# Minibinder variants against a DUF4102 domain-containing protein

Target, a DUF4102 domain-containing protein from Betaproteobacteria: MLTIQQIRRIQPPKSSYKLGDGRGLYLLIHPNGGKYWRYSYRLEGKCKTLALGVYPVVSPEAARAGRDEARRLLVAGIDPMAAKRQAAEIKKGQAKGLPTFRLSMTDGASNIQSKAKTMLLTAEQTAAVRAFLIATPTL

Starting minibinder: GRRYARLELEIDGRPISVNLAVNRLSPDRRLIIVAGDFSPRQAERLRRLLEELVAGSRVDTTIALFSSAADADQ

Predicted complex (target, then binder):
């Protein structure tokens, strides 16, 4: 696994190269001085590469979390690149005209009912959100 | 089938806003994609909340969380 000390020592090279972090995650070291987190994976016989962000804005820990999320999606038979693309689209998409659910969760020192924290929603809020999540039709 | 919504919540006194895409991939599979700006700890709590909300459904649900804080321009 790569350490921050190892990454900080790296000077811009003349040509790009990869430093592996394990389990398909690597850091691409670019002549422009950029260091880019990438995850290589196979899906349906094809090799694909998922961009996970730029060091140091994206820490090694965050990049590893992103890699692990992508691997979870692959286990579920979902292309992580397609999922990331939809995530980007809905992030740019606005809540205008979309149903908005406002939820309140209590955590921390007032955690007399930690398990109930997720259940601190009103019955109405819970039913509305559940109905939305469950009732999505197949086509 | 695909539906979109916005979820506004407060975790540890901190407001966060996320956008959801709920995808019904097949009669027995659902994918919930969550996009927003949240920490890994907040992501863990969001996943648990969503898992609770769909608990008991016969439809196999996969939840994928994408935080803007982890995404940067290439």
């Amino acid at each position: 696994m790569l350490t921050i000390q190892q990454i900080r020592r790296i000077q811009p090279p003349k040509s790009s190269y990869k430093l592996g972090d394990g389990r398909g995650l690597y850091l691409l070291i670019h002549p422009n001085g950029g260091k880019y987190w990438r995850y290589s994976y196979r899906l349906e016989g094809k090799c694909k590469t998922l961009a996970l962000g730029v060091y140091p804005v994206v820490s090694p820990e965050a990049a590893r979390a992103g890699r692990d999320e992508a691997r979870r999606l692959l286990v579920a038979g979902i292309d992580p690149m397609a999922a990331k693309r939809q995530a980007a689209e809905i992030k740019k998409g606005q809540a205008k005209g979309l149903p908005t659910f406002r939820l309140s969760m209590t955590d921390g020192a007032s955690n007399i009912q930690s398990k109930a924290k997720t259940m601190l929603l009103t019955a109405e809020q819970t039913a509305a959100v559940r109905a939305f999540l469950i009732a999505t039709p197949t086509l | 089938g695909r539906r979109y919504a916005r979820l506004e919540l407060e975790i540890d006194g901190r407001p966060i806003s996320v956008n959801l895409a709920v995808n019904r991939l097949s009669p027995d599979r659902r994918l919930i994609i969550v996009a927003g700006d949240f920490s890994p700890r907040q992501a863990e709590r969001l996943r648990r909340l969503l898992e609770e909300l769909v608990a008991g459904s016969r439809v196999d649900t996969t939840i994928a969380l994408f935080s803007s804080a982890a995404d940067a321009d290439q």

The site had two main parts. Binder strand 1 paired with the target strand around F101 and L103, beside target helix residues F132 and L133. Binder strands 2 to 4 lay against a target surface running from E69 to K91.

All structures and binding changes here are model predictions, not experimental observations. Each variant was built on and compared with the reference, the best design up to that point. Residues belong to the binder unless marked as the target's.

## I33T+L49S

Predicted affinity fell with I33T+L49S. On strand 3, I33 had packed against target A83, Q86 and A87, whereas threonine reached only A87. The N23 hydrogen bond to target Q86 also disappeared. In the helix, S49 still touched target M105. Trading hydrophobic side chains for smaller polar ones probably weakened packing, though neither edit was isolated.

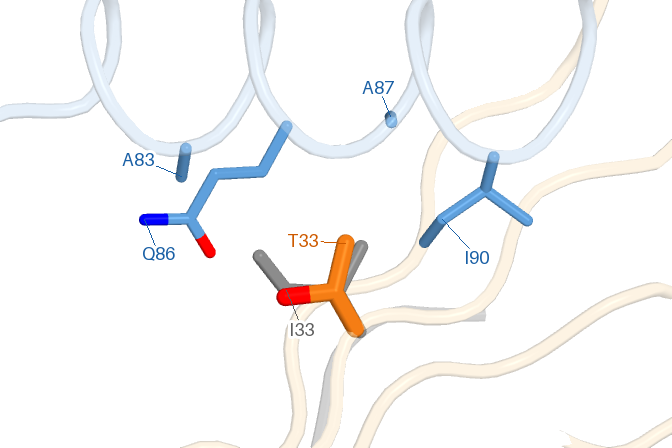
I33T beside target A83, Q86, A87 and I90, with the old side chain gray, the new one orange and target residues blue. Dashes in these pictures mark polar contacts in a single prediction; the text counts only contacts that most of the models share.

## G1R+L50H

G1R+L50H left predicted affinity about the same. The terminal G1 had only grazed target P137 and L139, and helix residue L50 had brushed target L133. Neither replacement made a lasting contact, but there had been little to lose.

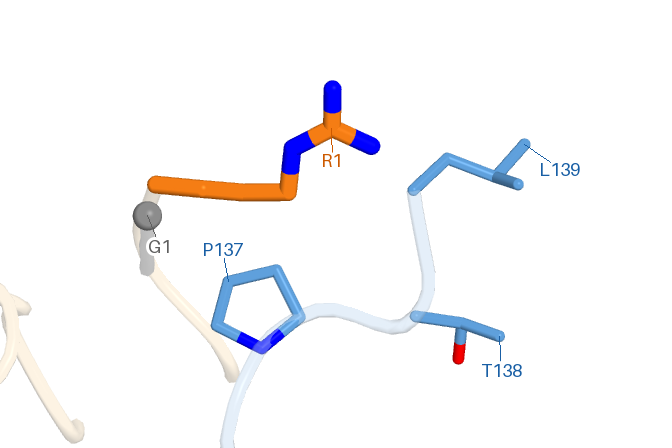
G1R near target P137, T138 and L139.

## E10A+R24Q+L49Q

E10A+R24Q+L49Q came out level in the prediction. Position 10, at the end of strand 1, lost its backbone hydrogen bonds to target L103 and M105. On strand 2, Q24 kept target P137 but released T136, while Q49 shifted from target M105 to M119. This end of the strand pairing appeared dispensable.

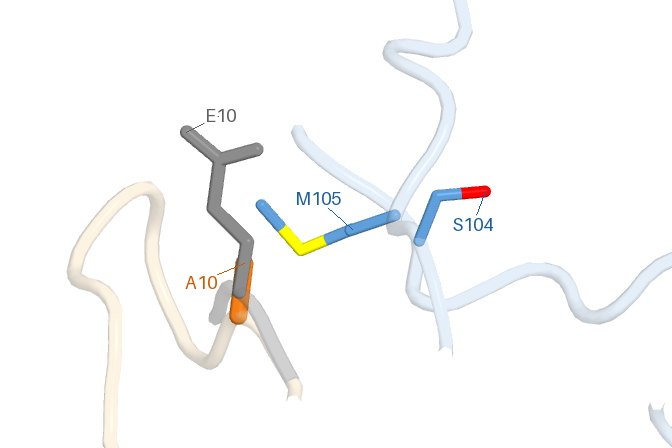
E10A with target S104 and M105.

## A64H+A69L

A64H+A69L underperformed by a wide margin in silico. On strand 4, A64 had packed against target L73, and histidine touched target E69 as well. Loop residue 69 lost a faint contact with target V58. The bulky ring may have crowded a close-fitting spot, although the leucine could also have contributed.

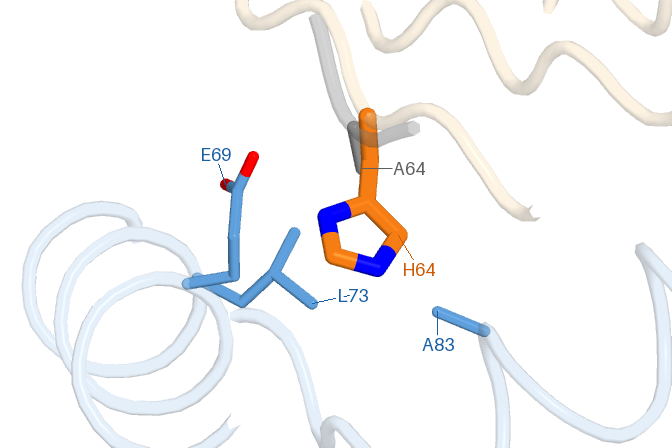
A64H among target E69, L73 and A83.

## G1L+R6P+L25M

G1L+R6P+L25M came out behind in the prediction. R6 had formed backbone hydrogen bonds with target P99 and F101. Proline made neither, and the E10 pairing was lost too. L1 gained packing on target P137, and M25 retained target I78. Proline lacks the amide hydrogen used in strand pairing, making R6P the likeliest cause.

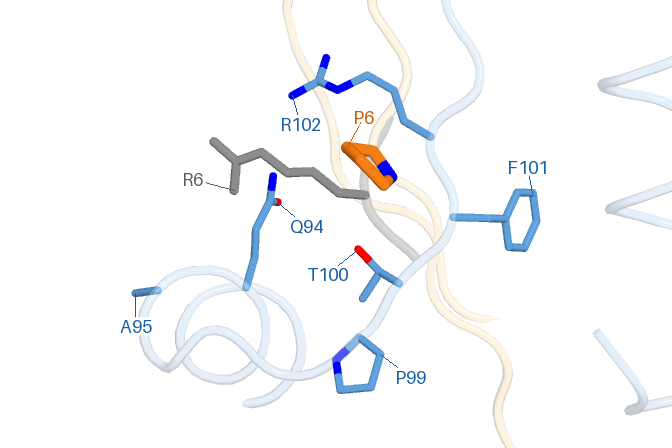
R6P alongside target Q94, A95 and P99 through R102.

## R48S+D73T

Predicted affinity held steady with R48S+D73T. Helix position 48 had no persistent target contact in either form, and loop position 73 only skimmed target V54. Both removed charges sat outside the main interface, which may explain the tolerance.

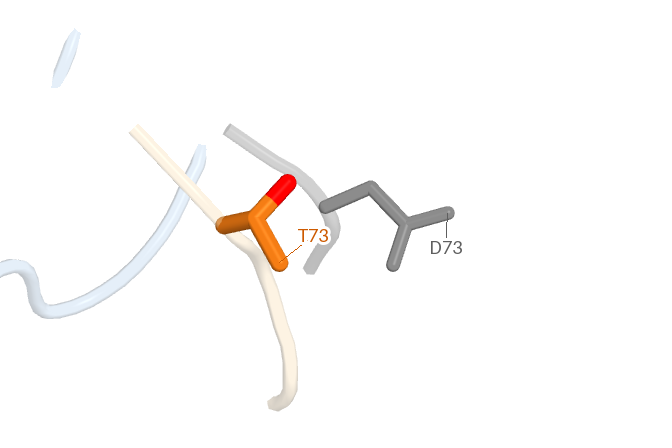
D73T, with no target residue close enough to draw.

## R3Q+A21I

R3Q+A21I matched the reference in silico. On strand 1, Q3 packed against target F132 and P137 as arginine had, suggesting the charge was unnecessary. On strand 2, I21 kept alanine's partners, target Q86 and I90. Nearby, N19 lost its hydrogen bond to target I90, and A35 lost its packing there.

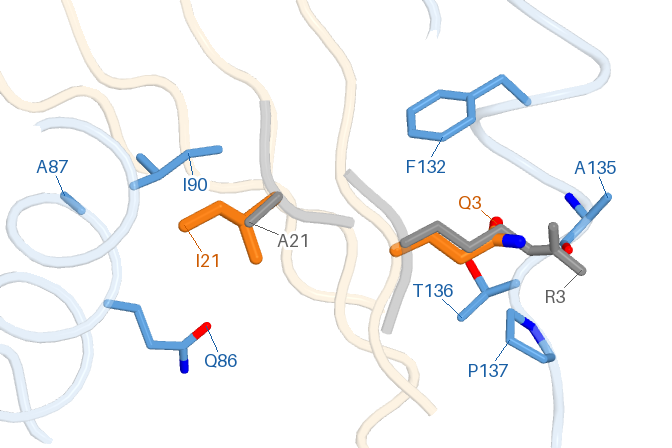
R3Q and A21I with target Q86, I90, F132 and P137.

## V22I+L31I

The prediction showed no clear change for V22I+L31I. On strand 2, the extra carbon of I22 added target L133 to an existing contact with F132. Position 31, on strand 3, stayed against target I78. These conservative swaps preserved hydrophobic packing without an evident benefit.

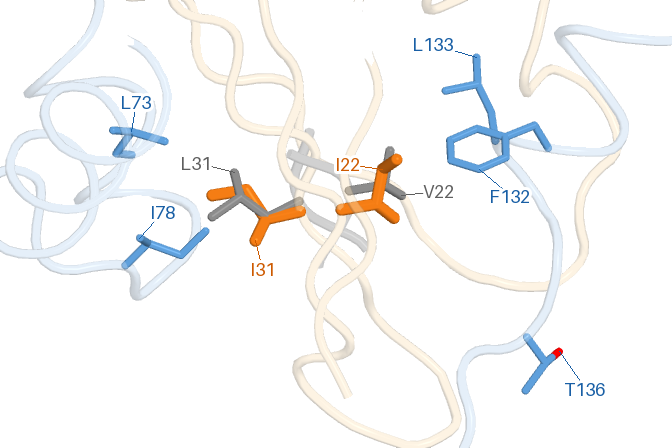
V22I and L31I with target L73, I78, F132 and L133.

## A35L+L65K

With A35L+L65K, predicted affinity fell. On strand 3, A35 had nestled against target A87, I90 and K91, but leucine kept only K91. On strand 4, K65 retained the backbone hydrogen bond to target E69 and added a salt bridge, while approaching the like-charged target R72. Hydrogen bonds from E10 and N19 also vanished. Poorer fit at 35 or repulsion at 65 may have outweighed the bridge.

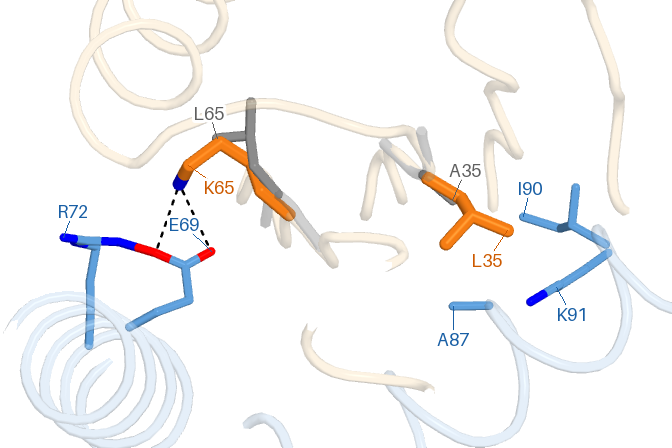
A35L and L65K with target E69, R72, A87, I90 and K91.

## N19Q+A70K+A72V

N19Q+A70K+A72V finished even with the reference in the prediction. On strand 2, the longer Q19 still packed on target I90 but gave up the hydrogen bond to its backbone, apparently at little cost. Loop positions 70 and 72 had at most glancing contacts before and after.

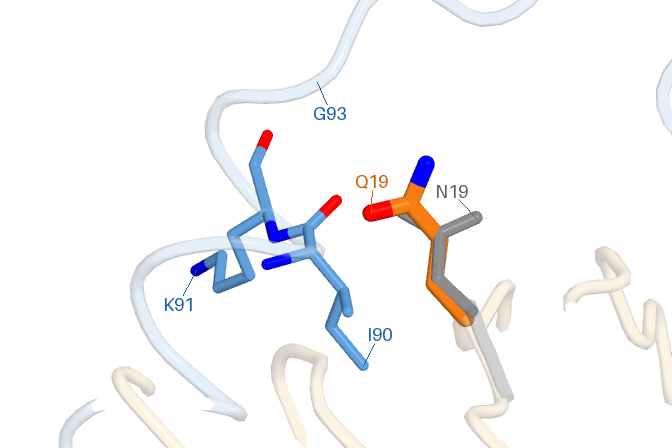
N19Q near target I90, K91 and G93.

## I11L+L65E

Predicted affinity was essentially unchanged by I11L+L65E. On strand 1, position 11 exchanged target M105 for M119, another hydrophobic partner. E65 lost the backbone hydrogen bond to target E69 and scarcely touched that like-charged residue. The E10 pairing dropped out too. None of these contacts seemed essential.

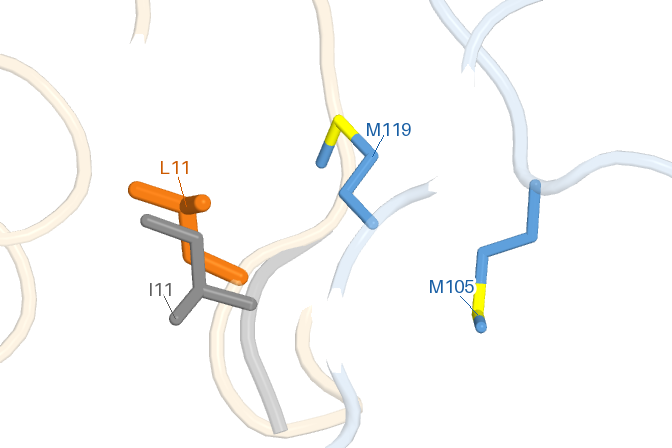
I11L with target M105 and M119.

## L31N+F66Y

L31N+F66Y performed on a par with the reference in silico. N31 stayed against target I78 despite its polarity. On strand 4, Y66 preserved phenylalanine's packing on target A83, K84 and A87, suggesting that the site had room for a hydroxyl on the ring.

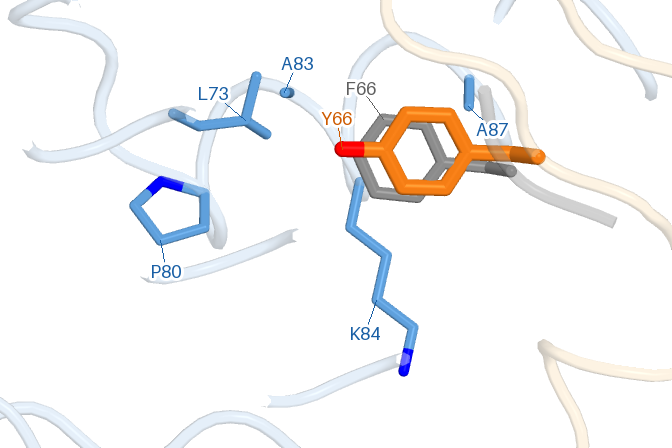
F66Y among target L73, P80, A83, K84 and A87.

## R24A+P40R

Predicted affinity rose with R24A+P40R, which became the reference. A24 kept target P137 and released T136. In the helix, P40 had lacked a stable contact, whereas arginine lightly touched target E61, A62 and A65. New packing appeared between P27 and target L139, S57 and target I134, and V59 and target P137. Trimming residue 24 may have let that target segment settle closer, and R40 may have been drawn toward target E61. The two effects were not separated.

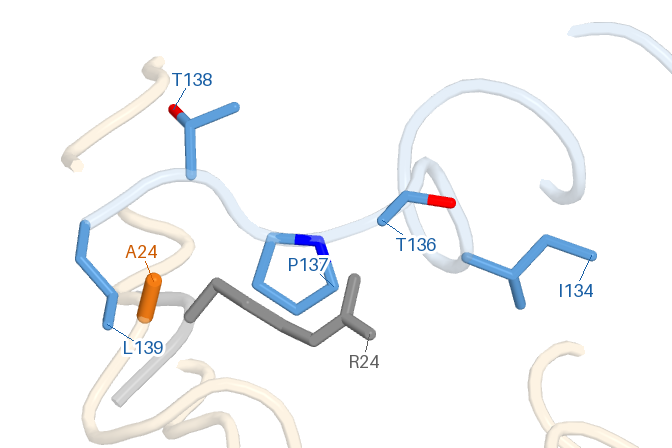
R24A beside target I134 and T136 through L139.

## N19L+D71N

N19L+D71N made no clear difference to predicted affinity. Leucine lost the hydrogen bond to target I90 but packed on target I90, K91 and Q94, possibly compensating. Loop residue 71 lost faint contacts with target K84 and K91. The recently gained packing by P27, S57 and V59 also disappeared, casting doubt on its importance.

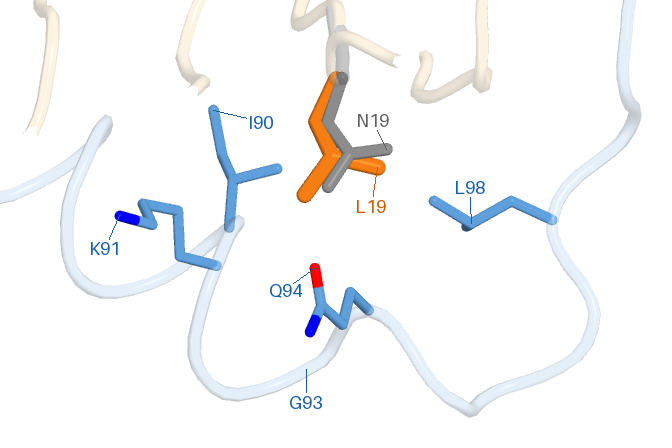
N19L with target I90, K91, Q94 and L98.

## A70P+D71N

A70P+D71N tied with the reference in the prediction. Both loop residues exchanged fleeting contacts, including those with target K84, for equally light ones around target V57 and V58. Proline was probably tolerated because this tail did not pair with a target strand.

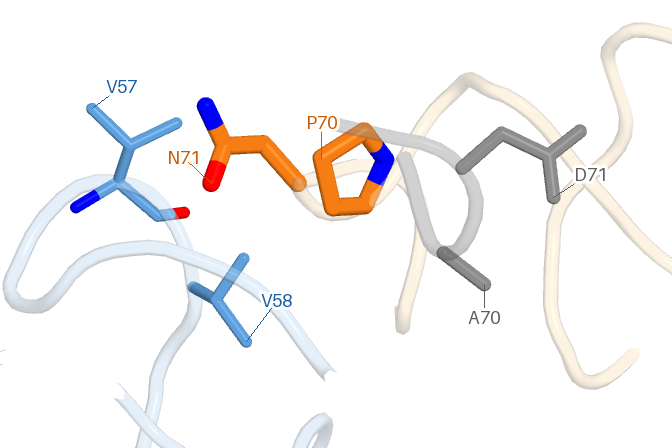
A70P and D71N near target V57 and V58, with the old binder laid onto the new pose.

## I11N+D71N

Predicted affinity stayed about level with I11N+D71N. In the reference, I11 only brushed target T118. Asparagine packed on target M105, while N71 held no lasting contact. Position 11 did not appear to require a hydrophobic side chain.

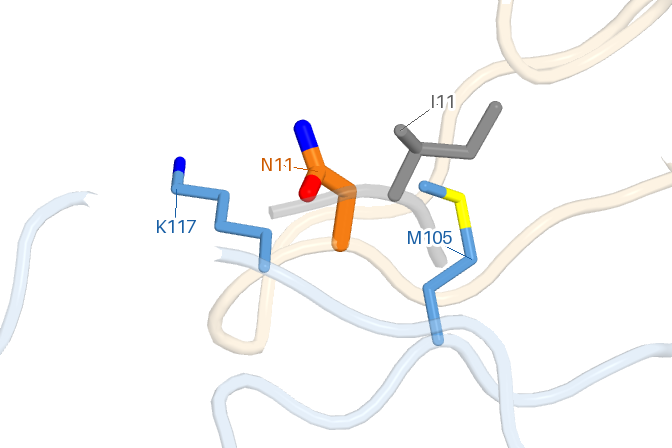
I11N near target M105 and K117, with the old binder laid onto the new pose.

## V59I+A64G+D71N

V59I+A64G+D71N outperformed the reference in silico and replaced it. Loop residue 59 went from packing on target P137 to grazing T136, and N71 lightly touched target V57. G64 only skimmed target E69 and L73, but F66 now packed on target L73, T62 on target A76 and R47 on target R72.

Removing the methyl at 64 may have let strand 4 sit closer, consistent with the large predicted loss in the histidine variant. D71N had accompanied three neutral results, pointing toward the other two edits, but neither was tested alone.

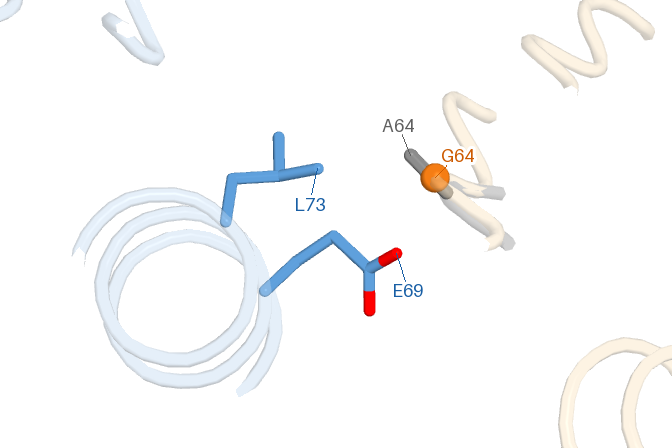
A64G facing target E69 and L73.

## N23S+A24M

N23S+A24M underperformed in silico. On strand 2, the shorter S23 lost asparagine's hydrogen bond to target Q86, while M24 kept alanine's contact with target P137. A new salt bridge between R45 and target D107 did not rescue the variant. The missing hydrogen bond is a plausible cause, since it was also lost with I33T+L49S, though added bulk at 24 may have mattered.

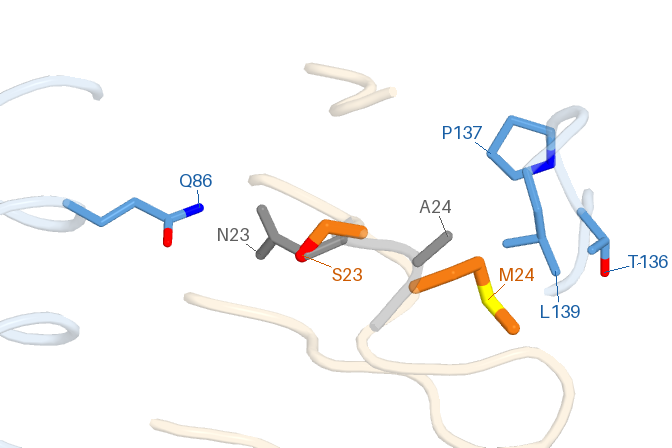
N23S and A24M with target Q86, T136, P137 and L139.

## E8P+I33F

Predicted affinity fell sharply with E8P+I33F. The model could not place the binder reliably, so the new contacts are unknown. E8 had paired through its backbone with target F101 and L103 and formed a salt bridge with target R102. I33 had packed on target A83, Q86 and A87. Proline probably disrupted the pairing, and phenylalanine may have been too large against the helix.

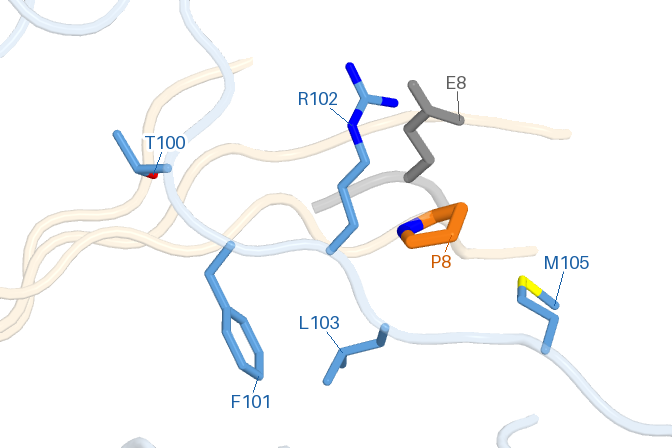
E8P alongside target T100 through L103 and M105.

## The resulting design

The best design carried R24A+P40R+V59I+A64G+D71N. It came out ahead of the start in the prediction, with a confidently modelled interface.

Final sequence: GRRYARLELEIDGRPISVNLAVNALSPDRRLIIVAGDFSRRQAERLRRLLEELVAGSRIDTTIGLFSSAANADQ

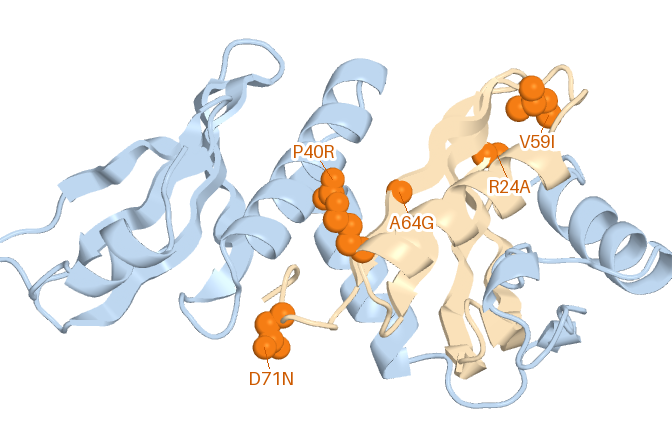
The final complex, with the target pale blue, the binder pale orange and side chains that differ from the start as orange spheres.

## What the predictions favor

Edits always came in groups, so these preferences are inferences. The predictions favored an intact strand 1, with positions 6 and 8 paired to target P99, F101 and L103, and no proline at either. E8 also supplied an acidic partner for target R102. The unedited A5, L7, L9, L53 and V54 covered the hydrophobic patch of target F101, L103, V129, F132 and L133.

Against the target surface from E69 to K91, fit seemed to matter more than added bulk. The favored set was isoleucine at 33, alanine at 35, a very small residue at 64, an aromatic ring at 66, and asparagine at 23 to hydrogen-bond with target Q86. Alanine at 24 and arginine at 40 were favored as a pair, while positions 10, 11, 19 and 70 to 73 tolerated change.

Besides proline in the paired strand, the predictions argued against enlarging 35 or 64, shortening 23, and placing threonine or phenylalanine at 33. A positive charge near target E69 also called for caution, because target R72 lay close by.